# Fitting a nanobody to a NuiA-like protein

The starting design is a 118-residue nanobody (VHH) with no reliably predicted position on its target, a sugar-non-specific nuclease inhibitor NuiA-like protein from Hymenobacteraceae.

Target sequence: MPSSLQQLEQAVQGLWFISESESALEPFSLPAGTSLETEADFLKAIGVTGQPVEQVTLPYFFRNMVRQDQEDPAQQAIAQRFIALQQWLETNLQEVRVYRVGQIQIQAYVVGKTTEGAWLGLKTTLIET

Starting nanobody: ELQLVESGGGLVQAGGSLTVSCAASGFTLSTFFTHWSRQAPGKERELVATITSAGGTGYADTVKGRFTISRDNAKNTLYLQMNSLKPEDTAMYYCARLVFKKGLSSYWGQGTQVTVSG

Predicted complex (target, then binder):
Amino acid sequence: MPSSLQQLEQAVQGLWFISESESALEPFSLPAGTSLETEADFLKAIGVTGQPVEQVTLPYFFRNMVRQDQEDPAQQAIAQRFIALQQWLETNLQEVRVYRVGQIQIQAYVVGKTTEGAWLGLKTTLIET
Amino acid sequence: ELQLVESGGGLVQAGGSLTVSCAASGFTLSTFFTHWSRQAPGKERELVATITSAGGTGYADTVKGRFTISRDNAKNTLYLQMNSLKPEDTAMYYCARLVFKKGLSSYWGQGTQVTVSG
């Protein structure tokens, strides 16, 4: 059985989060024992200061990627991959949340807790003007 | 004004090869997710090939090993090289760019007809 990290790597291979830009989704992790009780805890965990941070839900973060349009086969193909990815994250991780760090050029982190207590997920970049 | 103009379609014998082109204007092709899709008579439009801004490619199973998507950034042009053509490849071929405006959707060219005889 591939590890959760290997499964995530396979799930996002060739997959791009599309905003006003395109960005790969890259596996992301934090050590077991990392506290993420607050948004400030998350910024501390990734070594970032002086940036705004916003927490959103996973369904909200993926809302534009999972929309299905039967007349647009490229959009539909991307949506199917993101639907499967969202389901995998929700099934395999606990306490899934999304942190959006910065403005205009946003670093987005999807993180959830493994059974071992580590944080596993994905990071990507958005452009929102 | 955004434009995508396909060309290079035509009649070709089964087993033959053809390259279709898509000239883009009003935007830089290499900064966007772009694709070729096709629509055969009486069928729904289907995805054929994709290329990301970084150059990563993807293909429908029905064309893998036979078709190659590429682009020439200096000419701002997207290509689809089609080899080992079959009658079932007969379709109107469209290039498109994904657009982010209240979600993802494609901006389509007008299409170029490919007809495979025999």

All structures and binding effects here come from computer prediction, not laboratory measurement. Each design is built on, and compared with, the best so far, called the template. Numbering runs sequentially along each chain, without an antibody scheme, and residues belong to the binder unless marked as the target's.

## p.Lys101Gly and p.Leu104Gly

Problem: Should p.Lys101Gly with p.Leu104Gly be considered a gain-of-binding variant?

Solution: Yes, it is predicted to gain binding. The nanobody now takes up a credible position, with Gly101 grazing target Asn64 and Arg67, and Gly104 grazing target Gln70. Such light contacts hardly explain the gain. Removing two long side chains from CDR3, the third binding loop, may relieve crowding or let the loop bend more easily. This design becomes the template.

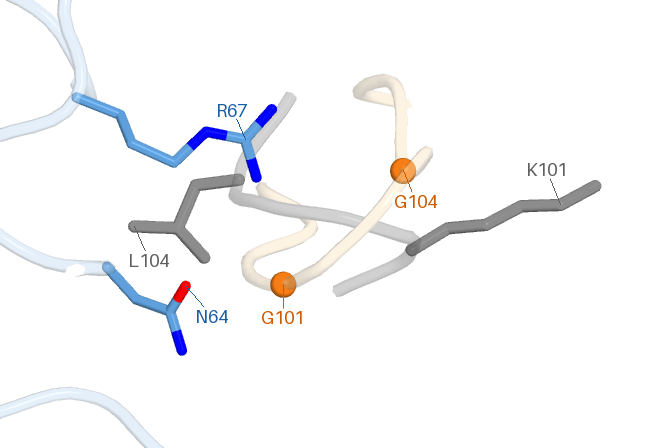
The p.Leu104Gly and p.Lys101Gly sites, with the old binder overlaid on the new pose, old side chains gray, new ones orange, and target Asn64 and Arg67 blue. Only one of the repeated predictions is pictured each time, with dashes for its possible hydrogen bonds; only those that persist from model to model count as bonds in the text.

## p.Thr52Ile, p.Gly56Ala and p.Lys102Arg

Problem: Suppose p.Thr52Ile, p.Gly56Ala and p.Lys102Arg are introduced. What happens to binding?

Solution: It is expected to improve. In CDR2, Ile52 lies against target Trp16 and Glu22 as threonine did, and Ala56 adds a contact with that tryptophan which glycine lacked. Arg102 only brushes target Asn64 and Arg67, where lysine had no consistent partner. More nonpolar surface around the tryptophan ring plausibly helps, though no single mutation can be credited. All three enter the template.

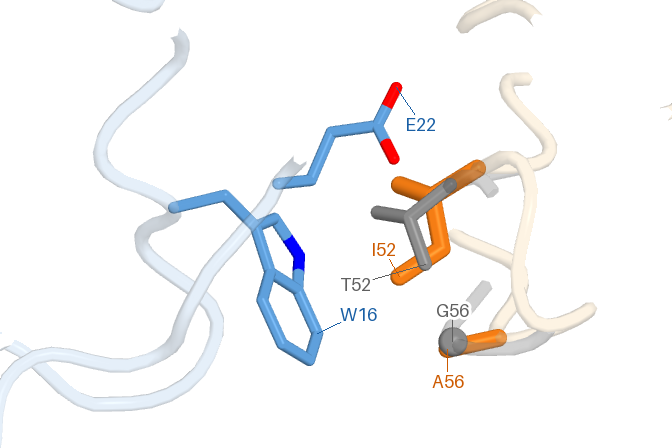
The p.Thr52Ile and p.Gly56Ala sites beside target Trp16 and Glu22.

## p.Phe33Asn, p.Leu98Ala and p.Phe100Ile

Problem: Does the variant with p.Phe33Asn, p.Leu98Ala and p.Phe100Ile bind more tightly than the template?

Solution: No, predicted binding is far weaker, and the template stays. In the template, Phe33 rests on target Ile18, Glu22 and Ile78, and Leu98 on target Asp72 and Gln75. Phe100 reaches target Ile18, Asn64, Met65, Gln75 and Ile78. The variant cannot be placed reliably, perhaps because shrinking all three side chains together removes too much hydrophobic packing.

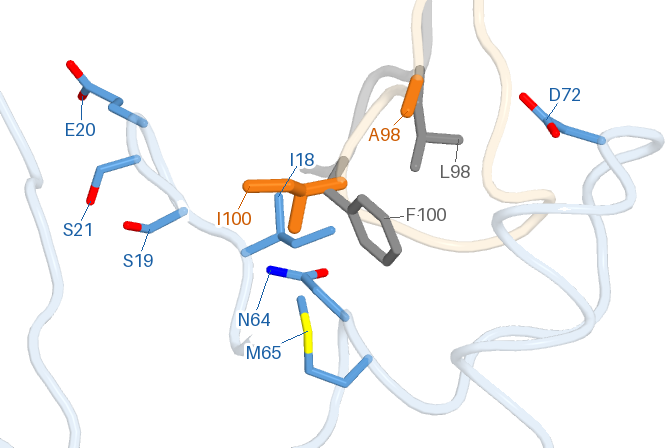
The p.Phe100Ile and p.Leu98Ala sites, overlaid on the template's pose, near target Ile18, Asn64, Met65 and Asp72.

## p.Leu98Ile and p.Ser106Lys

Problem: Would ordering p.Leu98Ile with p.Ser106Lys give me a better binder than I have now?

Solution: No, the prediction is a much worse binder, with no dependable placement, so neither mutation is kept. Leu98 and Ser106 both meet target Asp72 in the template, the serine through a hydrogen bond. Lysine offers a complementary charge but may be too long for this spot, while isoleucine branches closer to the backbone and may fit differently.

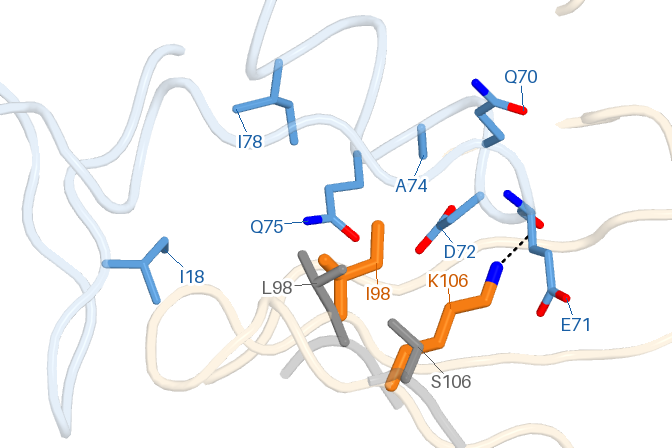
The p.Leu98Ile and p.Ser106Lys sites near target Gln70, Asp72 and Gln75.

## p.His35Asn and p.Ser106Tyr

Problem: Is the variant with p.His35Asn and p.Ser106Tyr a stronger binder?

Solution: No, it is modelled as far weaker and is set aside. His35 and Ser106 each hydrogen-bond to target Asp72, and His35 also touches target Ala74. With both replaced, the nanobody has no clear position. Asparagine may fall short of the carboxylate, and tyrosine may crowd it.

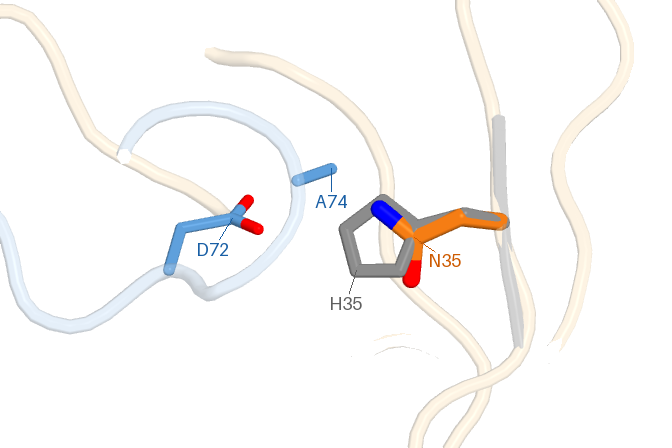
The p.His35Asn site, overlaid on the template's pose, with target Asp72 and Ala74.

## p.Ile52Glu and p.Ser105Asp

Problem: Should p.Ile52Glu with p.Ser105Asp count as a gain-of-binding variant?

Solution: No, it suffers a large predicted loss, and the template stands. Glu52 keeps contact with target Trp16 and adds a hydrogen bond to it. Asp105 forms a salt bridge with target Arg67, where serine only skimmed target Gln70. However, Glu52 puts a negative charge near target Glu22, and packing is lost between Phe33 and that glutamate, and between Ala56 and the tryptophan. Repulsion and poorer packing probably outweigh the new bonds.

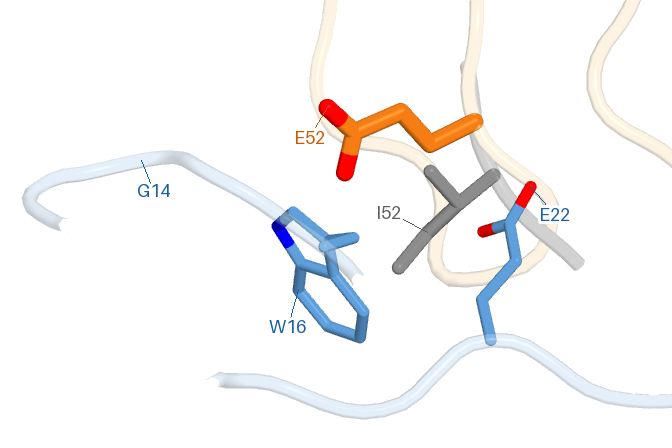
The p.Ile52Glu site with target Gly14, Trp16 and Glu22.

## p.Phe32Tyr, p.Phe33Ile and p.Ile52Pro

Problem: Suppose the binder receives p.Phe32Tyr, p.Phe33Ile and p.Ile52Pro. How does binding respond?

Solution: It is expected to weaken, so none is retained. Position 32 stays marginal. Ile33 keeps the backbone hydrogen bond to target Glu22 but trades target Ile78 for Trp16. Pro52 loses target Glu22, and Ala56 loses target Trp16. A new contact between Leu98 and target Ala74 apparently cannot compensate.

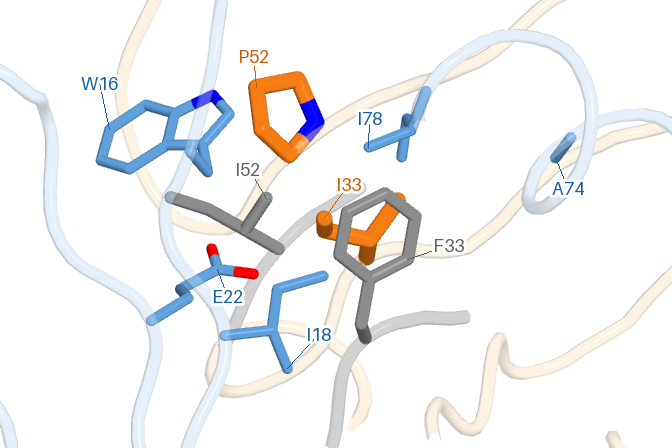
The p.Phe33Ile and p.Ile52Pro sites near target Trp16, Ile18, Glu22 and Ile78.

## p.Ala56Asp and p.Phe100Tyr

Problem: Does the variant with p.Ala56Asp and p.Phe100Tyr hold the target more tightly than the template does?

Solution: No, computed binding is far weaker, with no trustworthy pose, and the pair is dropped. Aspartate brings a charge where alanine met target Trp16. Tyrosine adds a hydroxyl where phenylalanine lay among target Ile18, Met65 and Ile78. Burying polar groups without partners is costly, so either could be responsible.

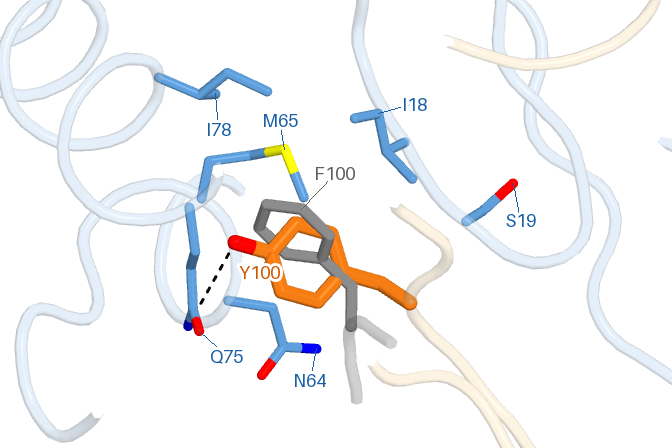
The p.Phe100Tyr site near target Ile18, Asn64, Met65 and Ile78.

## p.His35Gln and p.Ala56Thr

Problem: Would ordering p.His35Gln with p.Ala56Thr get me a better binder?

Solution: No, it is predicted to be much worse, and the template is unchanged. No convincing complex emerges. Glutamine can donate hydrogen bonds but may not reproduce the geometry of histidine against target Asp72. Threonine may be too bulky or polar beside target Trp16.

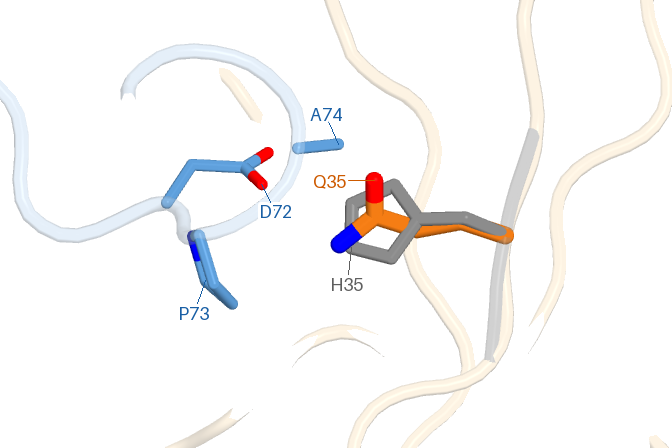
The p.His35Gln site, overlaid on the template's pose, with target Asp72, Pro73 and Ala74.

## p.Phe32His, p.His35Lys and p.Ser106Asn

Problem: Is the variant with p.Phe32His, p.His35Lys and p.Ser106Asn a stronger binder?

Solution: No, it is far weaker in the prediction and goes no further. Phe32 only brushes target Glu22 in the template, so replacing both hydrogen-bond partners of target Asp72 is the likelier cause, though the variant's placement is too uncertain to check. A nearby positive charge seems insufficient to satisfy this aspartate.

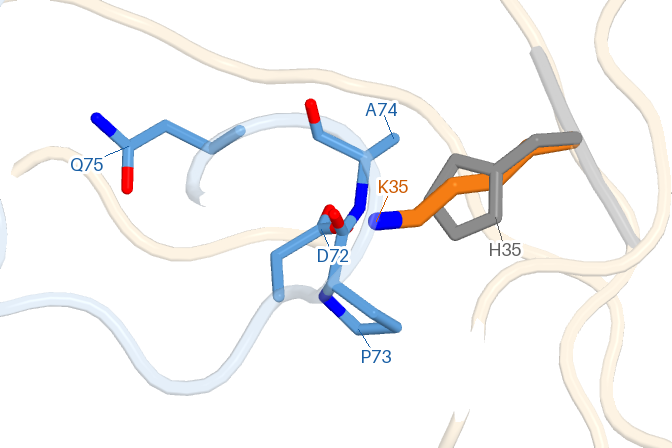
The p.His35Lys site, overlaid on the template's pose, near target Asp72, Ala74 and Gln75.

## p.Ala56Val, p.Phe100Asn and p.Gly101Arg

Problem: Do p.Ala56Val, p.Phe100Asn and p.Gly101Arg make a gain-of-binding variant?

Solution: No, modelled binding falls sharply, leaving no settled pose, and the template remains. Asparagine gives up the broad nonpolar surface of Phe100. Arginine replaces a glycine whose backbone hydrogen-bonds to target Arg67, possibly bringing like charges together. Valine adds bulk beside target Trp16. Any of these may contribute.

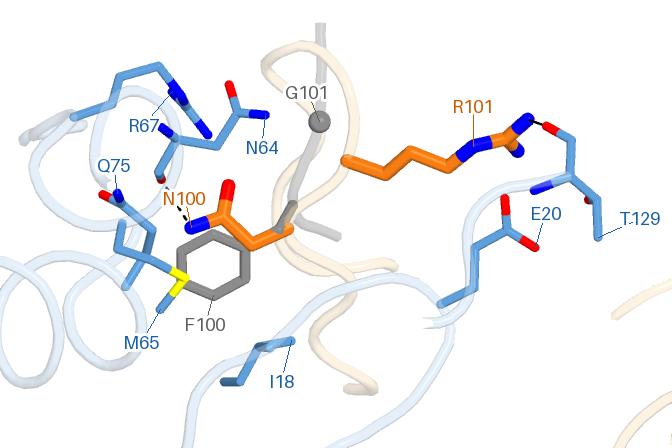
The p.Phe100Asn and p.Gly101Arg sites near target Ile18, Asn64, Met65 and Arg67.

## p.Ile52Pro and p.Gly101Asp

Problem: Suppose p.Ile52Pro and p.Gly101Asp go in together. What happens to binding?

Solution: It is expected to weaken greatly, so both are discarded. Despite its opposite charge, Asp101 only grazes target Arg67, and the backbone hydrogen bond disappears. Pro52 keeps target Trp16 but loses target Glu22. Packing of His35 on target Asp72 and of Ala56 on target Trp16 also goes, while Leu98 gains target Ala74, suggesting a shift across the interface.

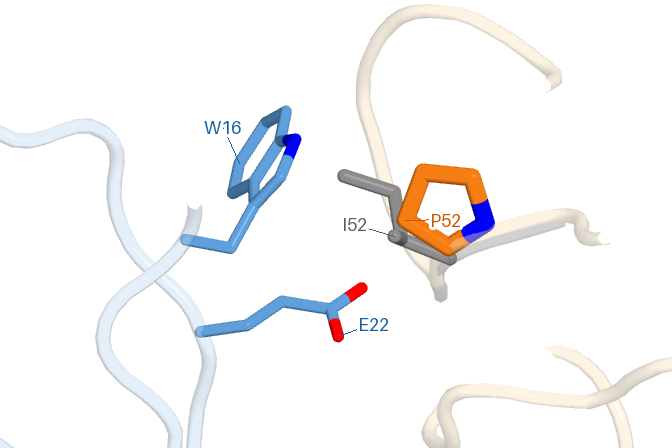
The p.Ile52Pro site beside target Trp16 and Glu22.

## p.Phe33Leu and p.Gly104Asn

Problem: Does the variant with p.Phe33Leu and p.Gly104Asn bind more tightly than the template?

Solution: No, predicted binding is weaker, and the template holds. Leu33 scarcely reaches target Ile18, Glu22 and Ile78, and its backbone no longer hydrogen-bonds to the glutamate. Asn104 gains a backbone hydrogen bond to target Gln70, and Leu98 picks up target Ala74, but these seem a poor exchange for the aromatic ring's fit.

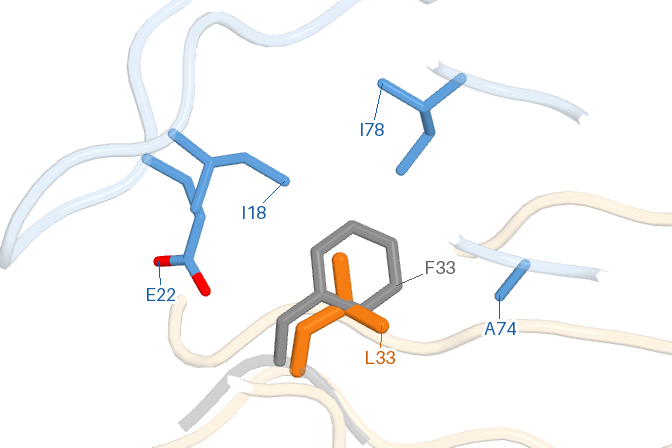
The p.Phe33Leu site with target Ile18, Glu22, Ala74 and Ile78.

## p.His35Asn and p.Ala56Asp

Problem: Would ordering p.His35Asn with p.Ala56Asp improve on my current binder?

Solution: No, the computed result is a far worse binder with no reliable position, so it is not adopted. The mutations may disturb two separate anchors: the hydrogen bond from His35 to target Asp72, and the nonpolar contact between Ala56 and target Trp16. Their effects cannot be separated.

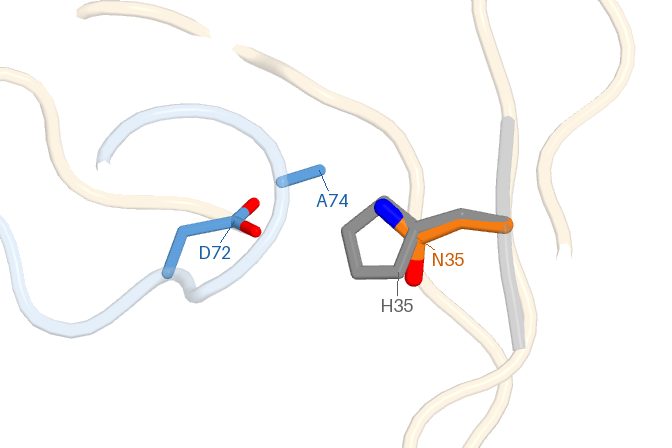
The p.His35Asn site beside target Asp72 and Ala74, overlaid on the template's pose.

## p.Phe32Tyr and p.Ile52Pro

Problem: Is the variant with just p.Phe32Tyr and p.Ile52Pro a stronger binder?

Solution: No, it is predicted to be weaker and is left behind. Tyr32 remains peripheral, while Pro52 only skims target Trp16 and Glu22. Phe33 loses target Ile18 and Ala56 loses target Trp16, although Val99 gains a backbone hydrogen bond to target Gln70. Each Pro52 design has lost that Ala56 contact, suggesting that proline reshapes CDR2.

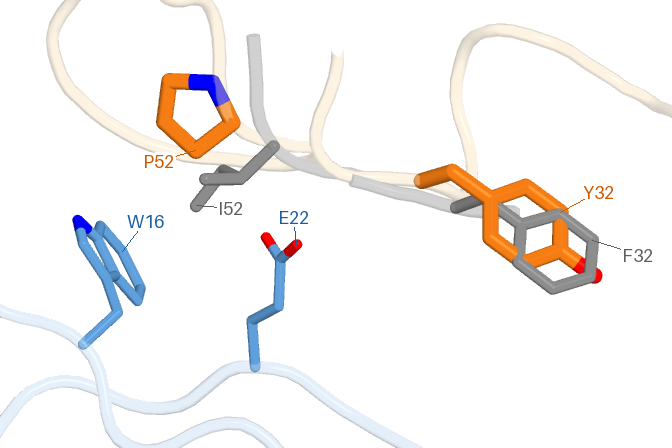
The p.Ile52Pro and p.Phe32Tyr sites with target Trp16 and Glu22.

## p.Thr31Ser and p.Phe100Ile

Problem: Should p.Thr31Ser with p.Phe100Ile be considered a gain-of-binding variant?

Solution: Yes, it gains predicted binding and becomes the template. Position 31 has no consistent target contact before or after. Ile100 keeps target Ile18, Asn64 and Gln75 but gives up Met65 and Ile78. His35 loses its packing against target Asp72 while keeping the hydrogen bond. These contacts do not explain the gain. Isoleucine is evidently tolerated here, so the earlier loss with p.Phe100Ile probably involved the accompanying mutations at 33 and 98.

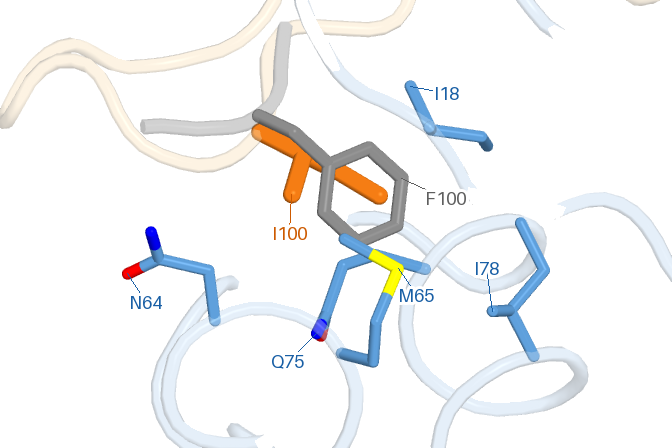
The p.Phe100Ile site with target Ile18, Asn64, Met65, Gln75 and Ile78.

## What this target wants from a binder

The best design carries p.Thr31Ser, p.Thr52Ile, p.Gly56Ala, p.Phe100Ile, p.Lys101Gly, p.Lys102Arg and p.Leu104Gly. It is predicted to bind far better than the starting nanobody, with moderate confidence in the modelled interface.

Final sequence: ELQLVESGGGLVQAGGSLTVSCAASGFTLSSFFTHWSRQAPGKERELVATIISAGATGYADTVKGRFTISRDNAKNTLYLQMNSLKPEDTAMYYCARLVIGRGGSSYWGQGTQVTVSG

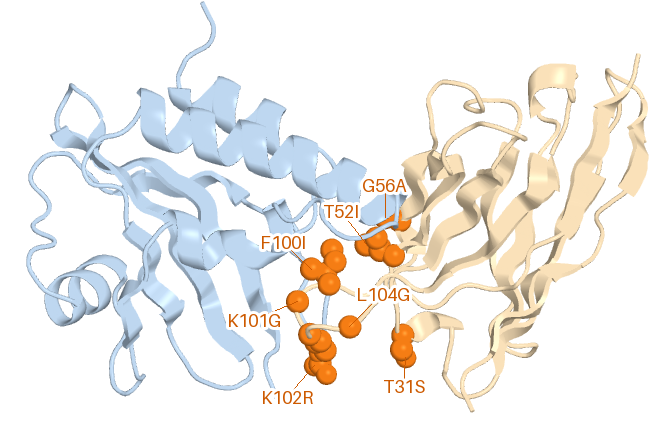
The whole final complex, with the target pale blue, the binder pale orange, and side chains that differ from the start as orange spheres.

The predictions favor nonpolar side chains over target Trp16, Ile18 and Ile78: phenylalanine at binder position 33, isoleucine at 52, a small alanine at 56, and isoleucine or phenylalanine at 100. Alongside them, Ser53 and the backbone of Phe33 hydrogen-bond to target Glu22.

At target Asp72, they favor His35 and Ser106 as hydrogen-bond partners. Leu98 covers target Gln75, and the framework contributes too, with Leu47 against target Pro73 and Ala74, and Trp108 against target Asp72 and Pro73. Glycines at 101 and 104 appear to suit CDR3.

Because the mutations come in groups, lessons about single positions remain inferences. The predictions argue against replacing Phe33, His35 or Ser106, and against proline or glutamate at 52, larger side chains at 56, polar ones at 100 and charged ones at 101. They favor preserving the nonpolar patch over adding a hydrogen bond or salt bridge at its expense.